Student: Which surface of the target does this nanobody cover?
The target is a lasso peptide biosynthesis PqqD family chaperone from Nocardia: MDTTTPRPGLSFVRTEYGGVVLDLKQGEYWRLNPVGAEVFASLLAGDAADPVAAVLDRFDVDAVTAQRDVAELVSHLRAVGLVPS
The starting binder is: QVQLVESGGGLVQAGGSLRLSCAASGFTVSDYDMAWFRRAPGKEREFVAAILTIEGLTFYTDSVKGRFTISRDHAKNTVSLQMNSLRPEDTAVYYCAARRPVIDGGQGPYYWGQGTRVTVSA

Tutor: It covers several strands, their loops and one side of a helix. Numbering each chain sequentially, binder D33 in CDR1 meets target Y29 and R31, CDR2 lies over target V13, V20 and L22, and CDR3 runs along target E28 to R31. Every structure and outcome here is a prediction, untested by experiment.

Student: Is D104N/G105V an upgrade over the starting binder, our first parent?

Tutor: No, it's a predicted sideways move, so the parent stays. In CDR3, N104 keeps the backbone hydrogen bond to target R31 and trades one to H76 for bonds to N33. V105 packs against target H76 but loses glycine's backbone bond to R31. The gains and losses may cancel.

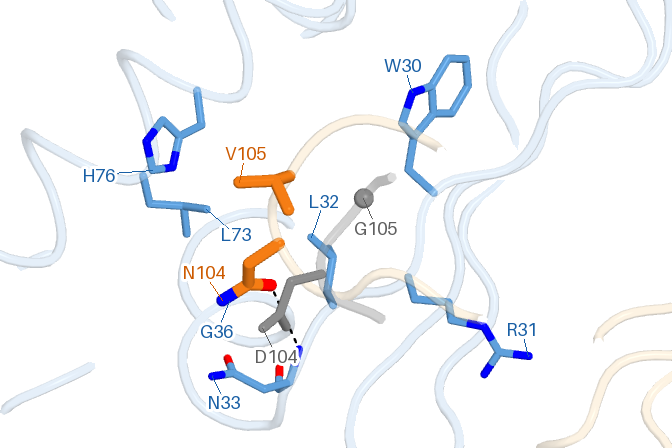
D104N/G105V near target R31, N33 and H76, with old side chains gray, new ones orange and target residues blue. These views use one predicted model apiece and draw its polar contacts as dashes; the text goes by what most predictions agree on, which may be fewer bonds.

Student: D33I/I103D: keep or toss, binding-wise?

Tutor: Toss; predicted binding worsens. Binder D33 hydrogen-bonds to target Y29 and forms a salt bridge with R31, and isoleucine can do neither. I103 in CDR3 only grazes that arginine. Losing D33 is a plausible cause, but this candidate has no reliable pose to inspect.

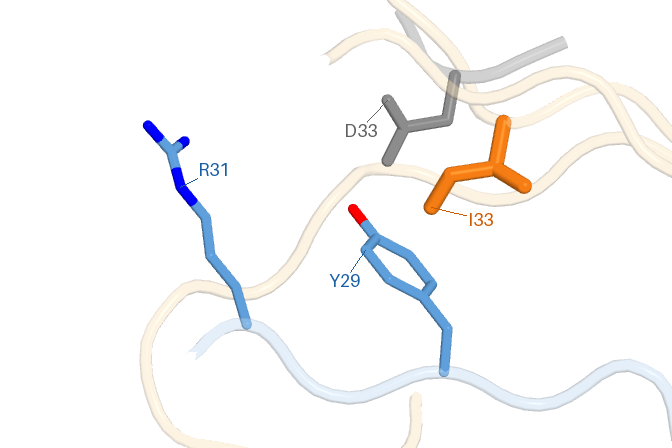
D33I beside target Y29 and R31.

Student: Is D33S/F59Q expected to increase affinity?

Tutor: No; a decrease is expected. The new contacts are uncertain, but serine lacks the charge that pairs D33 with target R31, and glutamine replaces a CDR2 ring resting on target L22 with a polar amide. Either loss could matter.

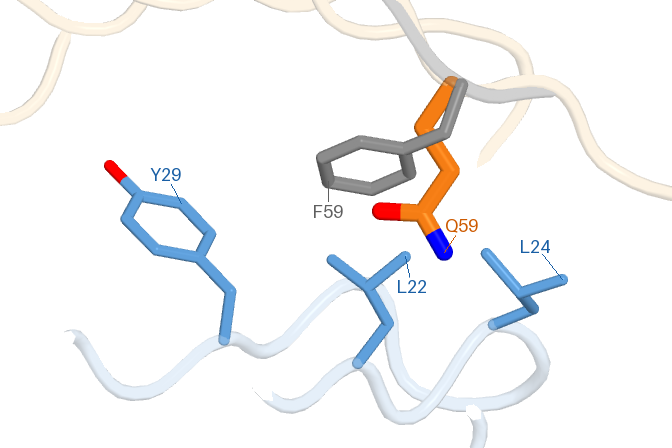
F59Q laid onto the parent's pose, near target L22, L24 and Y29.

Student: Evaluate D33F/R99E: better binder, worse binder, or equivalent?

Tutor: A worse binder, by prediction, with no dependable pose. The parent has two salt bridges: D33 to target R31, and CDR3's R99 to target E28. Phenylalanine cannot form the first, and glutamate would turn the second into a meeting of negative charges.

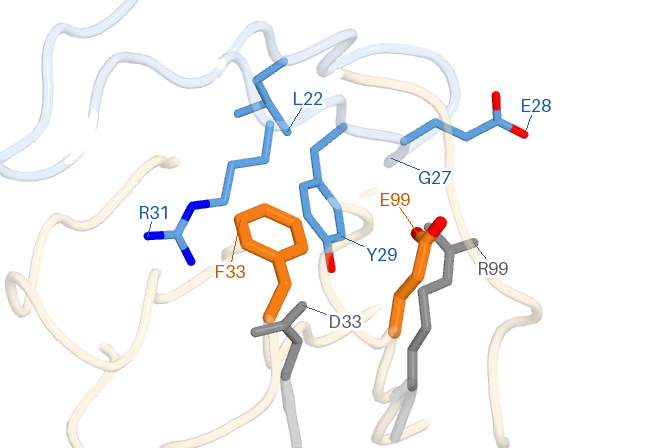
D33F/R99E near target E28, Y29 and R31.

Student: In the model, does T53I/I103F tighten or loosen the complex?

Tutor: It tightens the modelled complex, and this candidate becomes the parent. F103 packs against target R31, which I103 hardly reaches, while I53 in CDR2 gives up threonine's hydrogen bond to it. Elsewhere, binder Q107 gains a hydrogen bond to target E28, and binder I54 leaves target T15. An aromatic face suits arginine's flat, charged group, which may explain the gain, though neither mutation is tried alone.

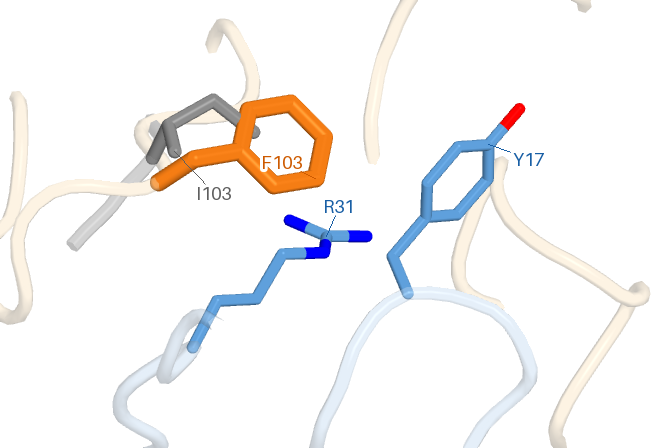
I103F near target Y17 and R31.

Student: Is L57E/G105Y an upgrade over this parent?

Tutor: No, it's a predicted downgrade. Binder L57 rests on target V13, a nonpolar partner ill suited to glutamate. G105 now just brushes target W30, R31, H76 and V80, and tyrosine may be too bulky there. Without a trustworthy pose, both remain guesses.

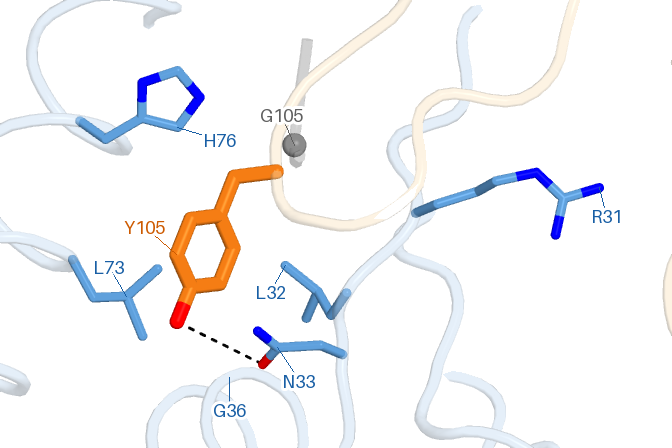
G105Y near target R31, L32, L73 and H76.

Student: Should we keep or toss D33V/I54W?

Tutor: Toss; predicted binding worsens sharply, and the binder's placement is uncertain. Valine cannot reproduce D33's polar bonds to target Y29 and R31. In CDR2, I54 lies against target Y17, where the much larger tryptophan might add crowding.

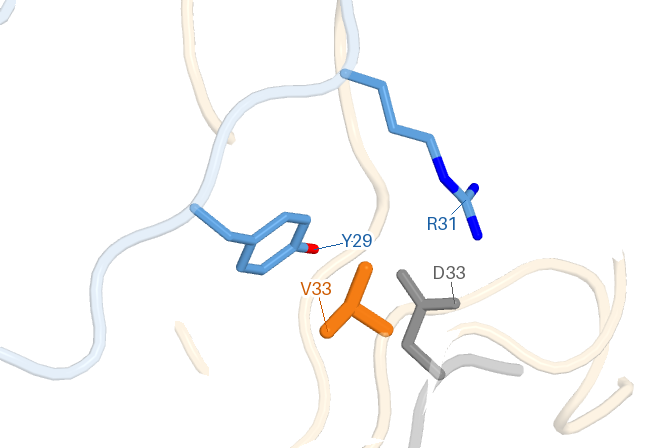
D33V beside target Y29 and R31.

Student: Is V102M/Y110F expected to raise affinity?

Tutor: No; a large decrease is expected. Both CDR3 residues make only glancing contact in the parent, V102 with target R31 and Y110 with target G27 and Y29. Phenylalanine removes a hydroxyl, but no reliable pose emerges, and the contacts don't explain so large a drop.

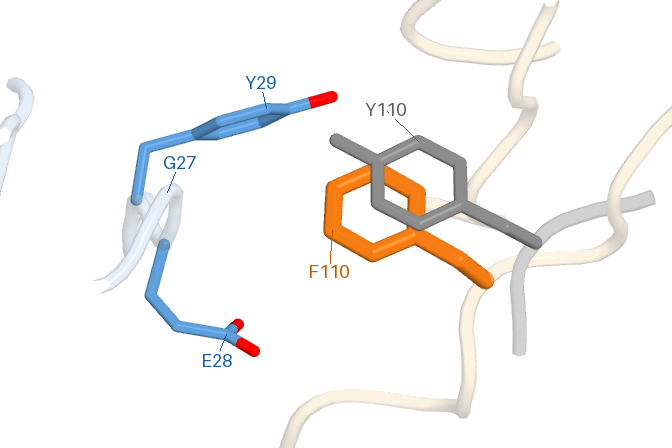
Y110F near target G27, E28 and Y29.

Student: How about E55Y/G105S: better, worse, or equivalent?

Tutor: A much worse binder in the prediction. E55 in CDR2 sits against target T15, and G105 skims the patch around target W30 and H76. Tyrosine adds bulk and removes a charge, while serine brings a hydroxyl toward largely nonpolar neighbours. With the new pose unresolved, the cause is unclear.

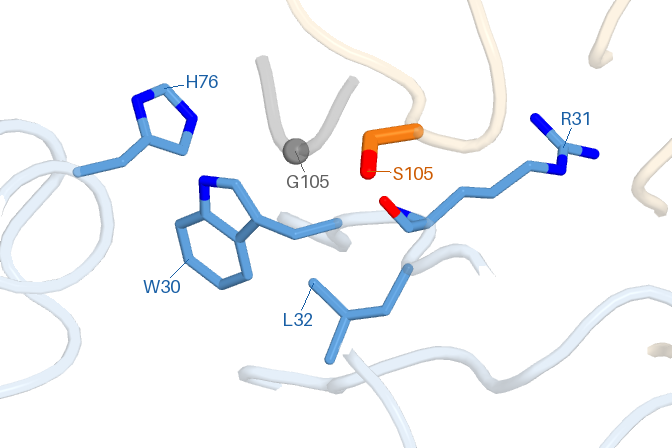
G105S laid onto the parent's pose, near target W30, R31, L32 and H76.

Student: Does L57M/Y110G tighten or loosen the modelled complex?

Tutor: It loosens it greatly in the model, leaving no credible pose. Methionine keeps the nonpolar character of L57, which meets target V13. Glycine removes Y110's whole ring. Since that ring scarcely meets the target, it may instead support the shape of CDR3.

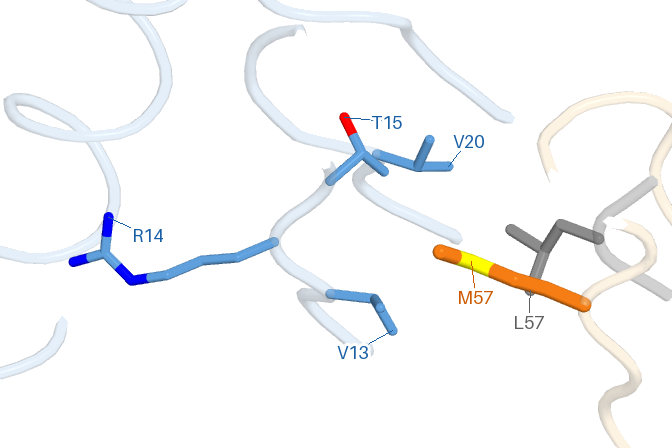
L57M near target V13, T15 and V20.

Student: Is I54L/G105L an upgrade for binding?

Tutor: Yes, it's a predicted upgrade, and the new parent. L54 touches target Y17 just as isoleucine does. L105 turns glycine's faint contacts into packing against target W30, L32, H76, L77 and V80. Filling this mostly hydrophobic patch between strand and helix is the likelier reason, though the pair isn't separated.

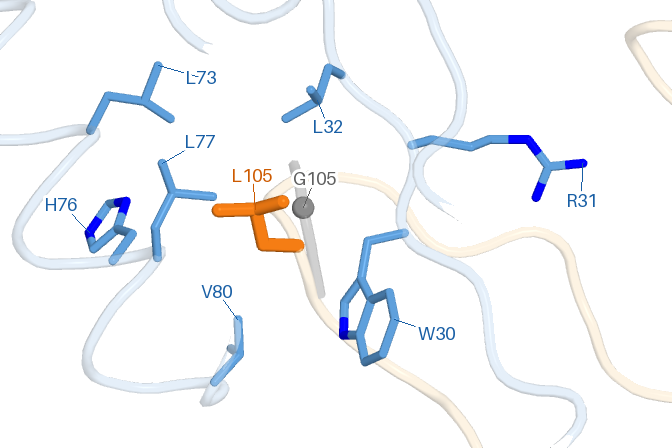
G105L among target W30, L32, H76, L77 and V80.

Student: V102P/Y110V: keep or toss?

Tutor: Toss; computed binding falls steeply. Binder V102 still only grazes target R31, as Y110 does target G27 and Y29, so lost contacts explain little. Proline restricts the backbone and valine removes a ring, perhaps reshaping CDR3, but the pose is too uncertain to tell.

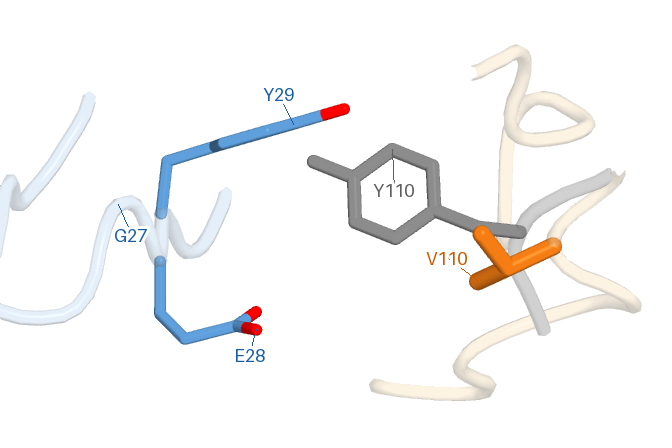
Y110V laid onto the parent's pose, near target G27, E28 and Y29.

Student: Should we expect higher affinity from L57F/F59V?

Tutor: No; a large decrease is expected. In the parent, L57 covers target V13 and V20, and F59 covers target L22, L24 and Y29. Both replacements are hydrophobic, so shape probably matters: phenylalanine may crowd one spot while valine underfills the other. The model cannot place them reliably.

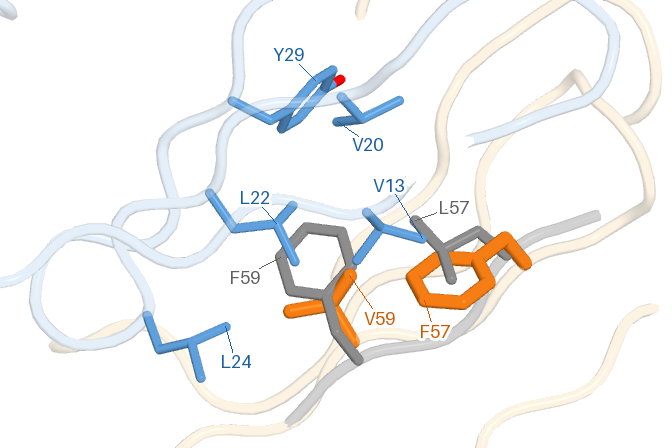
L57F/F59V laid onto the parent's pose, near target V13, V20, L22, L24 and Y29.

Student: Evaluate L54D/V102K: better, worse, or equivalent?

Tutor: A better binder by prediction, so it becomes the parent. D54 exchanges leucine's contact with target Y17 for packing and a salt bridge with R31. K102, like valine, hardly meets that arginine. Binder L52 and E55 lose contact with target V20, and E55 moves from target T15 to E16, bonding to its backbone despite their like charges. A second carboxylate on target R31 plausibly outweighs the costs, though K102 may contribute.

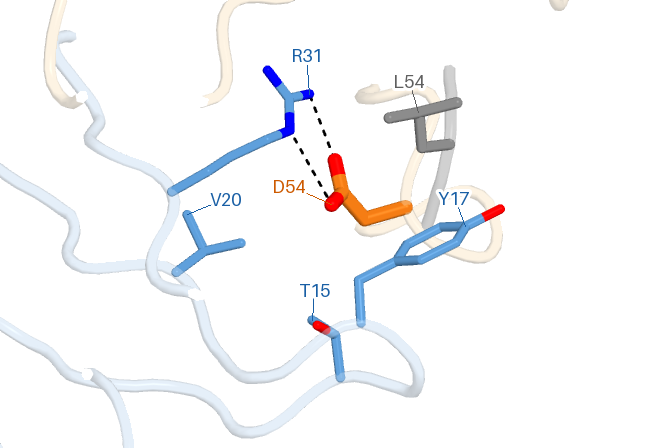
L54D near target T15, Y17, V20 and R31.

Student: In the model, does D33M/L105S tighten or loosen the complex?

Tutor: The modelled complex loosens greatly, with no dependable pose. Methionine cannot supply D33's hydrogen bond to target Y29 or its salt bridge with R31. Small, polar serine is also unlikely to replace L105's packing against target W30, L32 and H76.

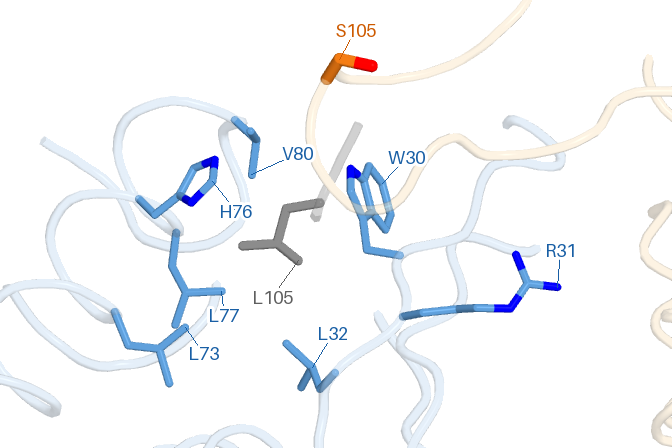
L105S laid onto the parent's pose, near target W30, L32 and H76.

Student: Is L52D/F59H an upgrade over the parent?

Tutor: No, it's a large predicted downgrade. In CDR2, L52 leans on target Y29, and F59 spans target L22, L24, G27 and Y29. The new contacts are unknown, but a charged aspartate and a smaller, more polar ring probably suit this hydrophobic surface poorly.

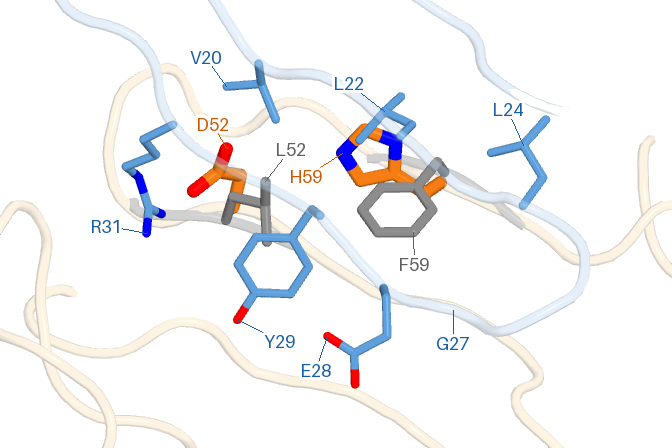
L52D/F59H laid onto the parent's pose, near target L22, L24, G27 and Y29.

Student: Which design comes out best overall?

Tutor: The one carrying T53I/I54D/V102K/I103F/G105L relative to the start. Its predicted binding is far better, and its modelled interface is moderately confident.
Its sequence is: QVQLVESGGGLVQAGGSLRLSCAASGFTVSDYDMAWFRRAPGKEREFVAAILIDEGLTFYTDSVKGRFTISRDHAKNTVSLQMNSLRPEDTAVYYCAARRPKFDLGQGPYYWGQGTRVTVSA

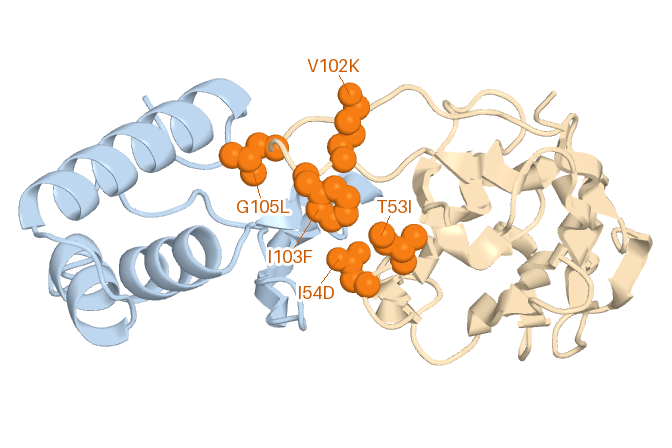
The final complex, target pale blue and binder pale orange, with side chains that differ from the start as orange spheres.

Student: So what does this target want from a binder?

Tutor: The predictions favor surrounding target R31 with aspartates at binder positions 33 and 54 and an aromatic ring at 103, while binder R99 and Q107 engage target E28. They favor leucine at 105 for the patch around target W30, L32 and H76, and binder L52, L57 and F59 over the nonpolar face of the strands.

They disfavor replacing binder D33 or Y110, reversing the charge at 99, putting serine or tyrosine at 105, and making those three CDR2 residues polar or differently shaped. Every candidate changes two positions at once, so each preference is an inference, best supported where it recurs, as at D33.